# Nanobody variants against a LytTR family DNA-binding domain

Target, a LytTR family transcriptional regulator DNA-binding domain-containing protein from Aquirufa antheringensis: MFVKDGFLFNRMSLRIKINDILWIKGLGNYSILILKNGRTYTSSRTLKVFELLLKEHGFIRPSKFSLVNLAYVIMPSKTPVSILQLKPTLEKIPVSRRRHAEIANLLLQYNS

Starting binder, a nanobody (VHH) of 122 residues: QVQLQESGGGLVQAGGSLRLSCAVSGSGFNIQKMDWYRQAPGKQRELVASLLKDDIIVYADSVKGRFTITRDNAKNTVYLQMNSLKPEDTAVYYCHAFVNYKSSRFGFRNYWGQGTQVTVSS

This is the structural model for those sequences.
Amino acid sequence: MFVKDGFLFNRMSLRIKINDILWIKGLGNYSILILKNGRTYTSSRTLKVFELLLKEHGFIRPSKFSLVNLAYVIMPSKTPVSILQLKPTLEKIPVSRRRHAEIANLLLQYNS
Amino acid sequence: QVQLQESGGGLVQAGGSLRLSCAVSGSGFNIQKMDWYRQAPGKQRELVASLLKDDIIVYADSVKGRFTITRDNAKNTVYLQMNSLKPEDTAVYYCHAFVNYKSSRFGFRNYWGQGTQVTVSS
């Protein structure tokens, strides 16, 4: 269940804050939330459902397999942007070829 | 419009210290993270330090223990205290801010400063 600042799991016994989510991995019909503290949680919601729920919270979709919190992305300096690196672990998230231009436009703005 | 203004760069001897400042001007936004990046001639820009809104701090391995990032939320300003400077720290240092506008469904914006030169002589 989505609530103002996060998600409730296990019949409301577990609350995950949006700011704690590093990225979300899509795996078939379910998703794995990967948190900044290294913990993971499995959800029966698809990645597309999370994309819609998090639309206004700074998450981007570099591929059909990943949804990434921009707050944790190391900003790239050059095209093509084919890999997103996350802090603090330097996790590497691929960007699908068809999304290279969109992701580059989002992340490579100078002197805006 | 959001603008970032860096200050505090300059020439310093190895072993010395500098304090960089980055002031974020403008209104109507929440800062999600503030970062320092650096770029030496002929090299790719690299992350130096990052401060996320939940006080999560990340440092590049090469600066851990020597550099400290802090902020003053009342002034929307981030600082980079650089101690025990080495010639390899010589670079243009860039401030970066990732913000979310309060009154809009726009999503997020990235802003960069113009950079400030730090030169460490041996």

The site centered on a target loop running from Leu70 to Lys78, with Lys87 on a nearby strand. The binder's CDR1 and CDR2 faced target Lys36, Ala71, Tyr72 and Lys87, while CDR3 and several framework residues gathered around target Met75 and reached toward the C-terminal region. Residues are numbered sequentially along each chain, not by an antibody scheme.

All complex structures were predicted, and every effect on binding was inferred from those models without measurement. Each variant was made from, and compared with, the best design at that point, called the baseline.

## CDR3 around target Met75 and Gly58

The first variant had tryptophan in place of binder His96, which rested against target Met75. Predicted affinity was lower, and the starting design remained the baseline. The variant could not be placed on the target with confidence; the larger indole ring may not have fitted beside the methionine.

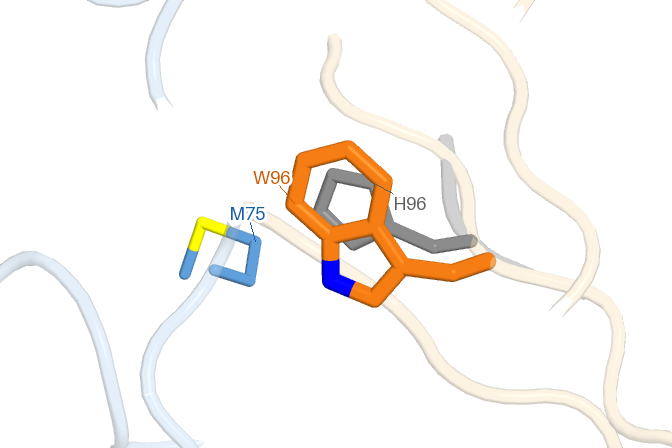
Tryptophan in place of binder His96 near target Met75, with the old side chain gray, the new one orange and target residues blue. Dashes in these pictures mark polar contacts in a single prediction; a bond that most other predictions lack is treated as absent in the text.

Binder Tyr111 had no consistent contact with the target when asparagine was tried in its place. This variant underperformed in silico and was dropped. Its binding mode was uncertain, and the contacts offered no explanation, although an aromatic ring here may help support the base of CDR3.

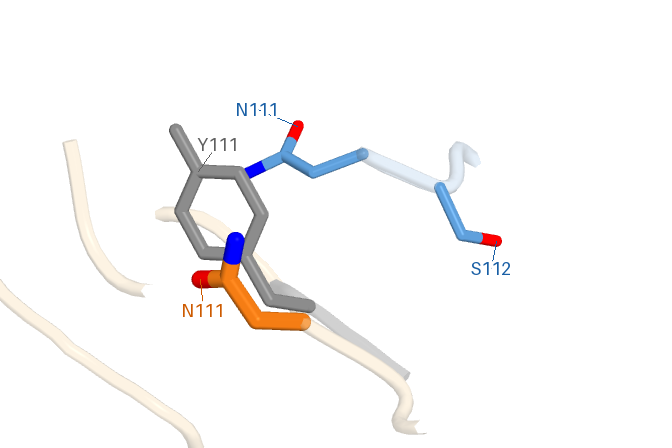
Asparagine in place of binder Tyr111, with target Asn111 and Ser112.

Glycine was then put in place of binder Arg105, which only grazed target Glu56. The mutation was computed to be unfavorable and was not kept. No reliable complex emerged. Losing a positive charge near the glutamate, or making the loop more flexible, could each have contributed.

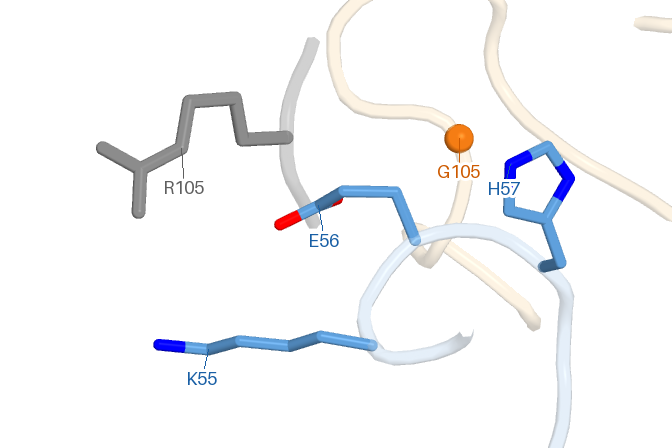
Glycine in place of binder Arg105, overlaid on the earlier pose beside target Lys55, Glu56 and His57.

One variant combined arginine in place of binder Asp54 with isoleucine in place of Phe108. The aspartate formed a salt bridge with target Lys36 but also lay near Asp20, and the phenylalanine leaned on target His57 and Gly58. The pair was predicted to bind more weakly and was set aside. Its position on the target was unresolved, and the charge reversal could not be separated from the loss of the ring.

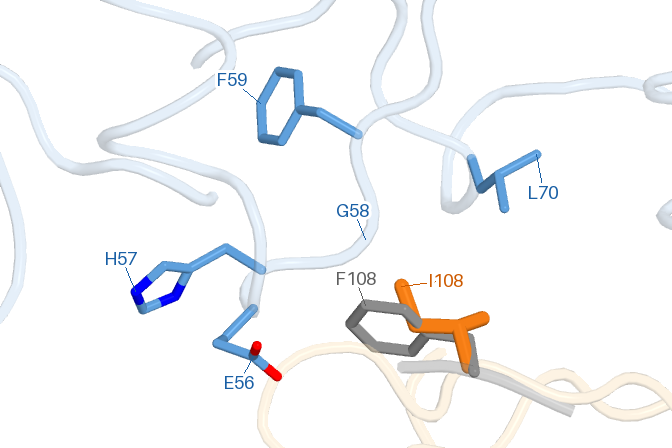
Isoleucine in place of binder Phe108, overlaid on the earlier pose near target His57, Gly58 and Leu70.

Next came asparagine in place of binder Phe106, which had no stable target contact, and phenylalanine in place of binder Asn110, which touched target Met75 and hydrogen-bonded to the backbone of target Leu106. This variant outperformed the starting design in silico and became the baseline. The new Asn106 only brushed target Glu56, whereas Phe110 lay against target Leu70, Met75 and Leu107. Covering this nonpolar patch with a ring was a plausible source of the gain, though neither mutation was tested alone.

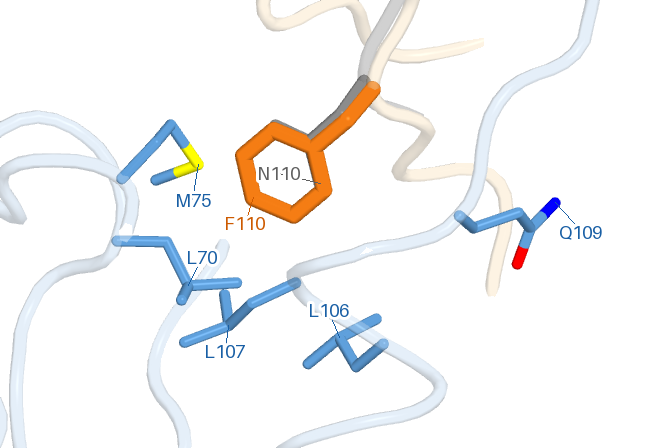
Phenylalanine in place of binder Asn110, with target Leu70, Met75, Leu106 and Leu107.

## CDR contacts from target Lys36 to Lys87

Tryptophan in place of binder Asp54, the partner of target Lys36, was paired with tyrosine in place of binder His96, next to target Met75. Predicted affinity was much lower, so the baseline stood. The model gave no dependable orientation. The variant both removed a salt bridge and enlarged residue 96, and either change could have been responsible.

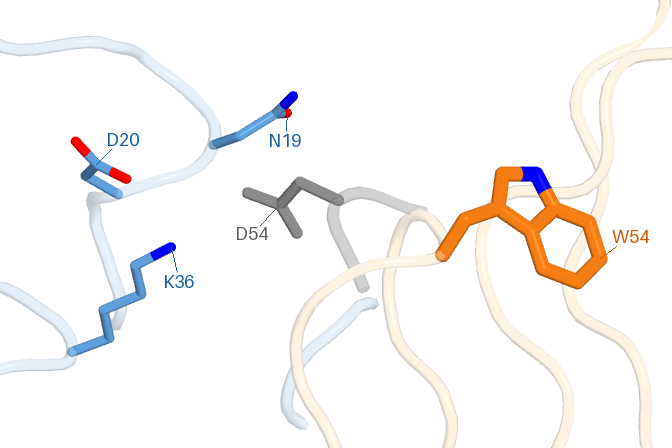
Tryptophan in place of binder Asp54, overlaid on the earlier pose near target Asn19, Asp20 and Lys36.

Binder Ser50 touched and hydrogen-bonded to target Lys87, and binder Phe98 sat against target Leu70 and Ala71. A variant with arginine in place of Ser50 and valine in place of Phe98 was computed to be strongly unfavorable and was discarded. It lacked a well-defined binding mode. Arginine may have been repelled by the lysine, and valine may have been too short to reach the target loop.

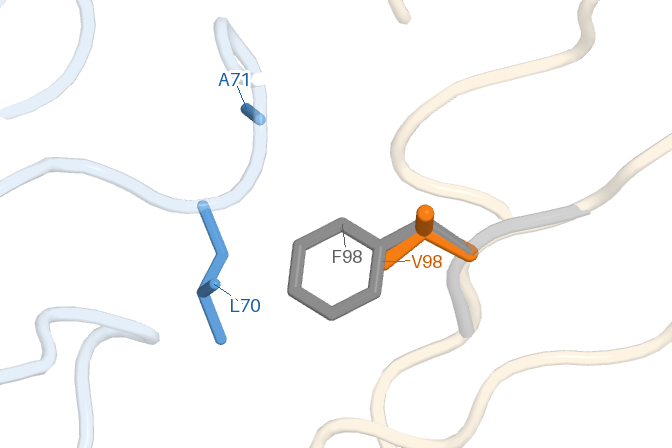
Valine in place of binder Phe98, overlaid on the earlier pose with target Leu70 and Ala71.

Isoleucine in place of binder Phe108, whose ring now rested on target Gly58, was then tested alone. The variant was predicted to bind far more weakly and was rejected. Although no trustworthy complex was obtained, this comparison isolated the importance of Phe108. Glycine leaves the backbone exposed, and a flat ring probably covered that surface better than a branched side chain could.

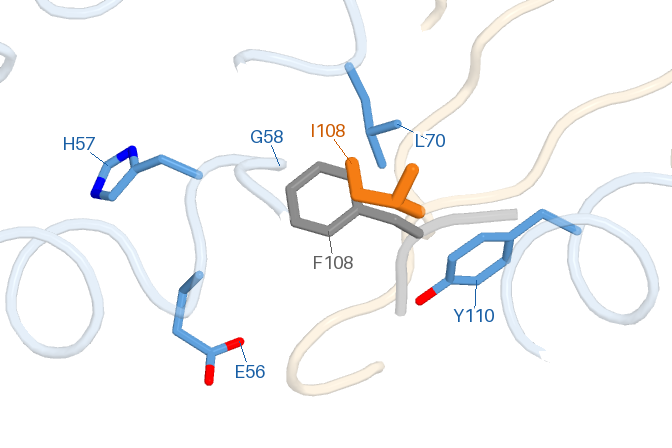
Isoleucine in place of binder Phe108, with target His57, Gly58, Leu70 and Tyr110.

Three binder mutations followed together: tyrosine in place of Asp35, leucine in place of Arg109 and valine in place of Phe110. Asp35 formed a salt bridge with target Lys87, Arg109 skimmed target Gln109, and Phe110 covered target Leu70, Met75 and Leu107. The combination underperformed badly in silico, leaving the baseline unchanged. Its placement was uncertain. Loss of the salt bridge and reduced nonpolar coverage were both plausible causes.

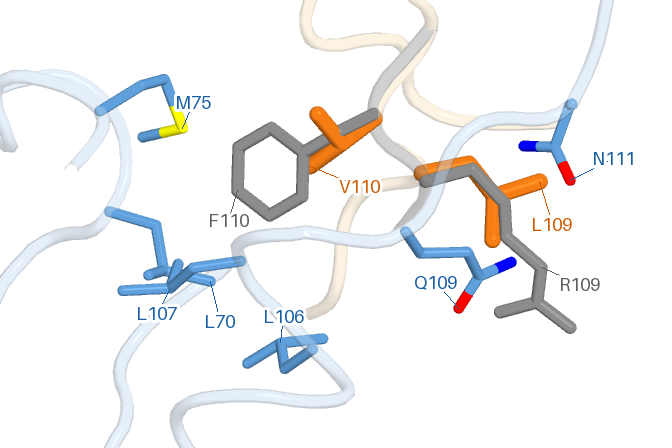
Leucine in place of binder Arg109 and valine in place of Phe110, overlaid on the earlier pose near target Leu70, Met75, Leu107 and Gln109.

Leucine was tried in place of binder Phe98, the residue facing target Leu70 and Ala71. Predicted affinity was much higher, and the mutation was carried forward. Leu98 kept both partners. Elsewhere, binder Leu47 gained contact with target Lys87, binder Leu52 reached target Ala71, and binder Asp54 formed a hydrogen bond to target Asn19, while binder Arg45 lost contact with target Ser77. Leucine, smaller than phenylalanine but longer than valine, may have let the surfaces settle together while still reaching the loop.

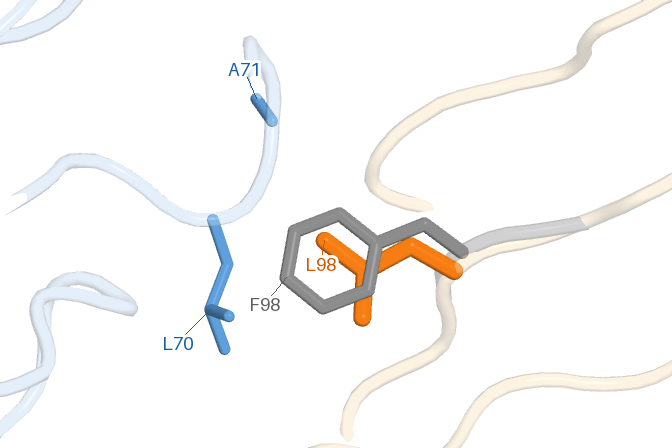
Leucine in place of binder Phe98, with target Leu70 and Ala71.

Another variant carried tyrosine in place of binder Ile56, arginine in place of Val58 and proline in place of Phe110. Ile56 had touched target Lys36, Val58 target Pro88, and Phe110 target Leu70, Met75, Leu106 and Leu107. It was computed to be highly unfavorable and was not pursued. With no credible complex, the cause remained open, but proline removed both a large nonpolar side chain and a backbone hydrogen-bond donor.

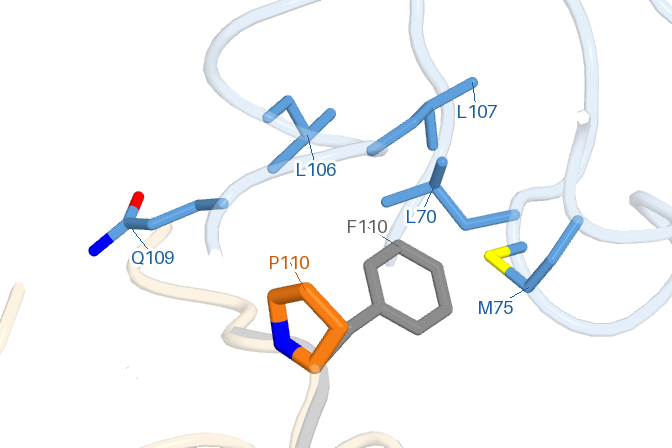
Proline in place of binder Phe110, overlaid on the earlier pose with target Leu70, Met75, Leu106 and Leu107.

Binder Lys33 contacted target Ala71 and hydrogen-bonded to the backbone of Val73, while lying close to the like charge of target Lys87. With valine in place of Lys33, the nanobody was predicted to bind more tightly, and this became the baseline. Val33 retained the Ala71 contact without the hydrogen bond. Relief of repulsion from target Lys87 probably outweighed that loss.

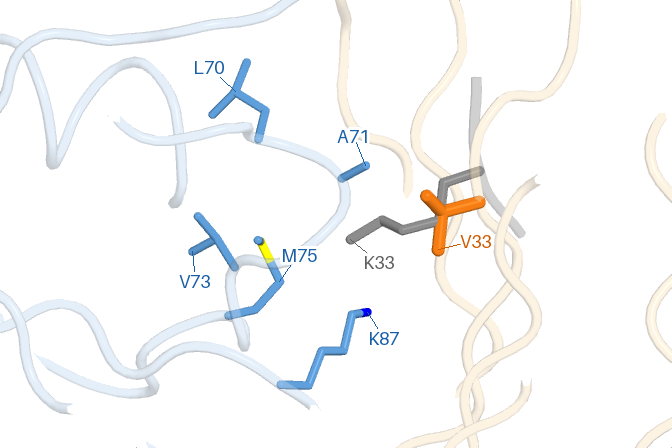
Valine in place of binder Lys33, with target Ala71, Val73 and Lys87.

## The base of CDR3 and the CDR2 face

Glutamate in place of binder Phe110 was combined with phenylalanine in place of binder Tyr111. Phe110 had covered the target's leucine and methionine patch, and Tyr111 now touched target Asn111. The variant fell far below the baseline in silico and was dropped. Glu110 kept only Met75, and Phe111 had no persistent partner. A carboxylate on a nonpolar surface was the likelier liability, although the mutations were not separated.

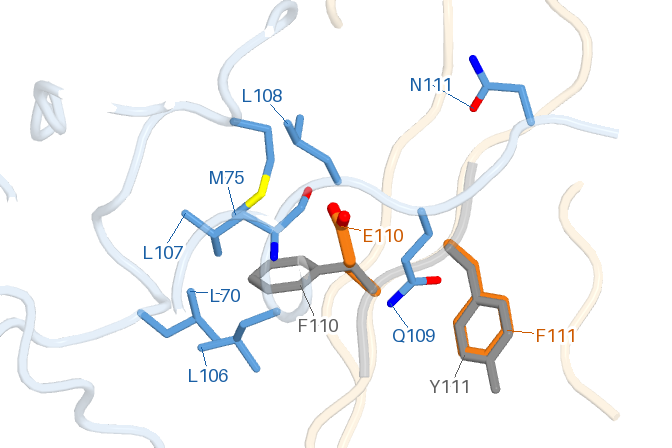
Glutamate in place of binder Phe110 and phenylalanine in place of Tyr111, with target Leu70, Met75, Leu107 and Asn111.

A conservative set placed methionine in place of binder Leu52, valine in place of Ile56 and phenylalanine in place of Tyr111. The original residues contacted target Ala71 and Tyr72, Lys36, and Asn111, respectively. Predicted affinity was essentially unchanged, and the baseline was retained. Met52 kept Tyr72 and exchanged Ala71 for Lys87, while Val56 and Phe111 preserved their partners. These positions appeared to tolerate similar side chains, which also pointed to Glu110 as the main problem in the preceding variant.

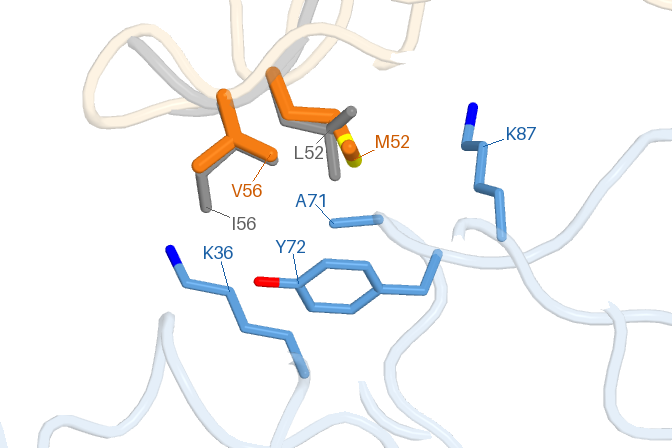
Methionine in place of binder Leu52 and valine in place of Ile56, with target Lys36, Ala71, Tyr72 and Lys87.

Valine in place of binder Met34, serine in place of Lys53 and tyrosine in place of Val58 were introduced together. Met34 had no regular target contact, Lys53 lightly touched target Asn19, and Val58 met target Pro88. The set was computed to be favorable and was adopted as the baseline. Val34 still had no steady partner and Ser53 just reached target Lys36, but Tyr58 spanned target Pro88 and Leu90.

The binder also shifted on the target. Its Val33 moved from target Ala71 to Tyr72, its Leu52 gained Pro88 and its Ile56 gained Asn37, while its Tyr37 lost a contact with Met75 and its Ser50 lost the hydrogen bond to Lys87. Wider nonpolar coverage by Tyr58 may have helped, but the gain belonged to the three mutations jointly.

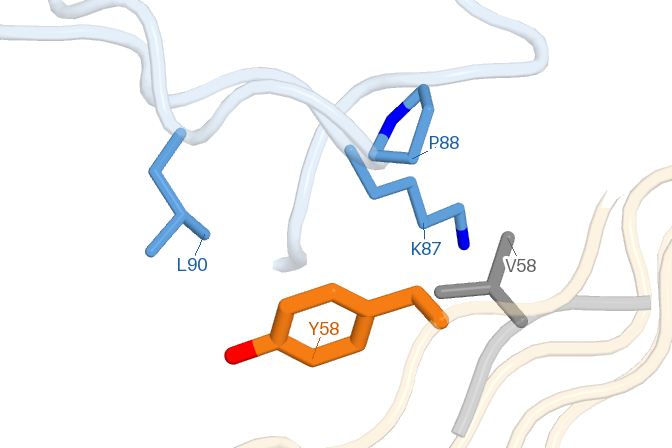
Tyrosine in place of binder Val58, with target Lys87, Pro88 and Leu90.

Tyrosine was next put in place of binder Leu52, which lay among target Tyr72, Lys87 and Pro88. This variant was predicted to bind much more weakly and was not kept. Tyr52 contacted Ala71, Tyr72 and Lys87, and the binder moved again. Binder Ser50 regained its hydrogen bond to target Lys87, and binder Tyr37 exchanged target Ile74 for Met75, but binder Val33 and Ile56 lost target Tyr72 and Asn37, respectively. The rigid ring probably displaced neighbors in a space that suited leucine or flexible methionine.

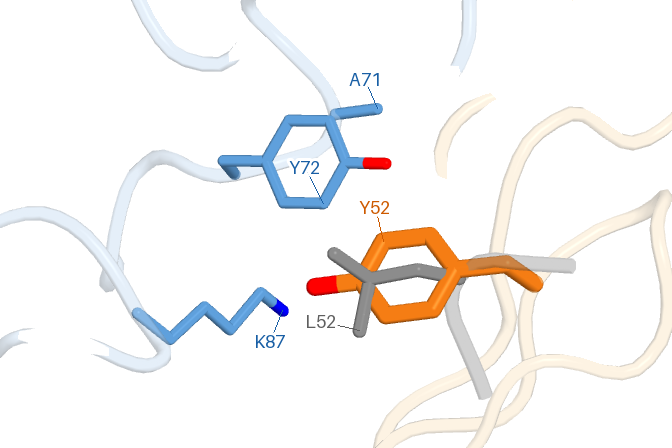
Tyrosine in place of binder Leu52, with the earlier binder overlaid on the new pose near target Ala71, Tyr72 and Lys87.

Binder Tyr58 covered target Pro88 and Leu90, and binder Tyr111 now rested on target Ser112. Glycine in place of Tyr58 with threonine in place of Tyr111 gave a much lower predicted affinity, and the baseline stayed. Gly58 hardly reached Pro88, Thr111 had no lasting contact, and binder Ile56 also lost Pro88. New contacts from binder Asp35 to target Lys87 and from binder Leu52 to target Lys36 evidently did not compensate. Removing either ring could have mattered.

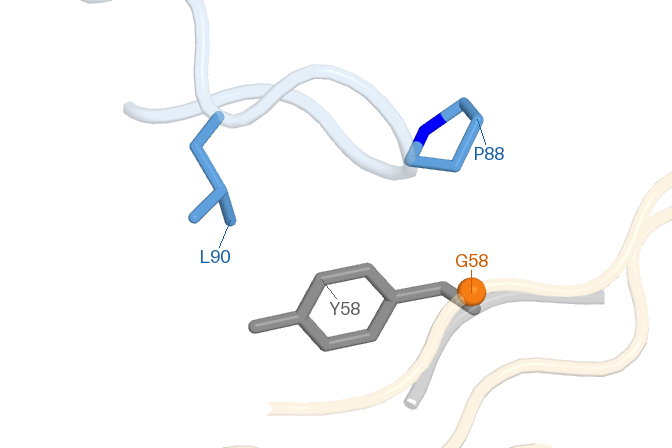
Glycine in place of binder Tyr58, with target Pro88 and Leu90.

Tyrosine in place of binder Ser50, tryptophan in place of Leu52 and tyrosine in place of Phe110 formed another variant. Ser50 only grazed target Lys87, and Leu52 contacted target Tyr72, Lys87 and Pro88. Phe110 lay against target Leu70, Ala71, Met75, Tyr110 and Asn111, with backbone hydrogen bonds to target Tyr110 and Ser112. The variant underperformed by a wide margin in silico and was rejected.

The binder's Tyr50 met target Lys87, Trp52 kept Tyr72 and Lys87, and its Tyr110 added hydrogen bonds to the backbone of target Leu70 and Ala71. However, binder Val33, Leu47 and Ile56 lost target Tyr72, Lys87 and Asn37, respectively. Crowding in CDR2 would agree with the result for tyrosine alone at position 52, but the individual effects were not resolved.

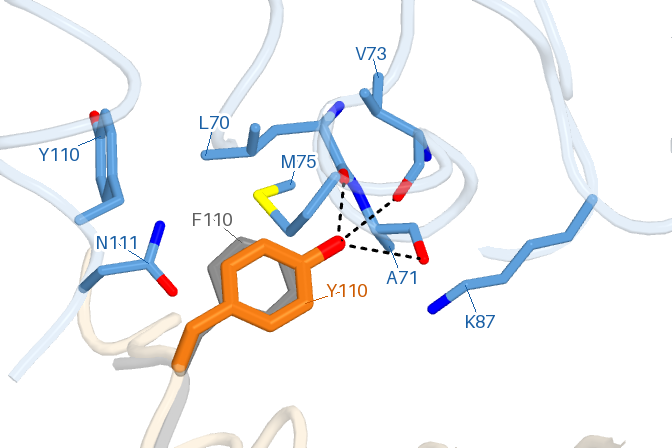
Tyrosine in place of binder Phe110, with target Leu70, Ala71, Met75, Tyr110 and Asn111.

## The interface as a whole

The best design carried Val33, Val34, Ser53, Tyr58, Leu98, Asn106 and Phe110 in place of the starting residues. It was predicted to bind far more tightly than the starting nanobody, with a confidently modelled interface.

Its sequence was: QVQLQESGGGLVQAGGSLRLSCAVSGSGFNIQVVDWYRQAPGKQRELVASLLSDDIIYYADSVKGRFTITRDNAKNTVYLQMNSLKPEDTAVYYCHALVNYKSSRNGFRFYWGQGTQVTVSS

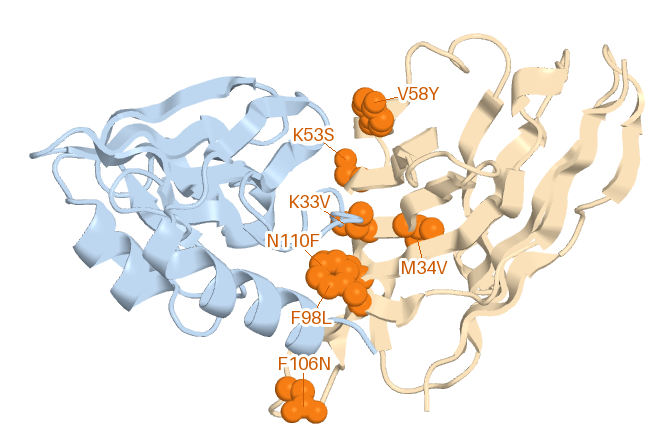
The final complex, with the target pale blue, the binder pale orange and side chains that differ from the start as orange spheres.

The predictions favored nonpolar side chains of well-matched size along the target's Leu70 to Met75 segment. Single mutations gave the clearest support: leucine at binder position 98 against target Ala71, uncharged valine at 33 near Tyr72 and Lys87, phenylalanine at 108 over Gly58, and leucine at 52 between Tyr72 and Pro88. Combined mutations further supported phenylalanine at binder position 110 over target Leu70 and Met75, and tyrosine at 58 over Pro88 and Leu90.

The favored design also kept binder His96 beside target Met75, an aromatic ring at binder position 111, and the salt bridge from binder Asp35 to target Lys87. Framework residues Tyr37, Arg45, Leu47 and Trp112 held the target's Ile74 to Ser77 stretch, although they were never varied.

The models argued against larger rings at binder positions 52 and 96, positive charge near target Lys87, and loss of binder Arg105 or Phe108. Less directly, they disfavored small or charged residues at binder position 110. Extra hydrogen bonds did not by themselves raise predicted affinity when the surrounding surfaces fitted less well.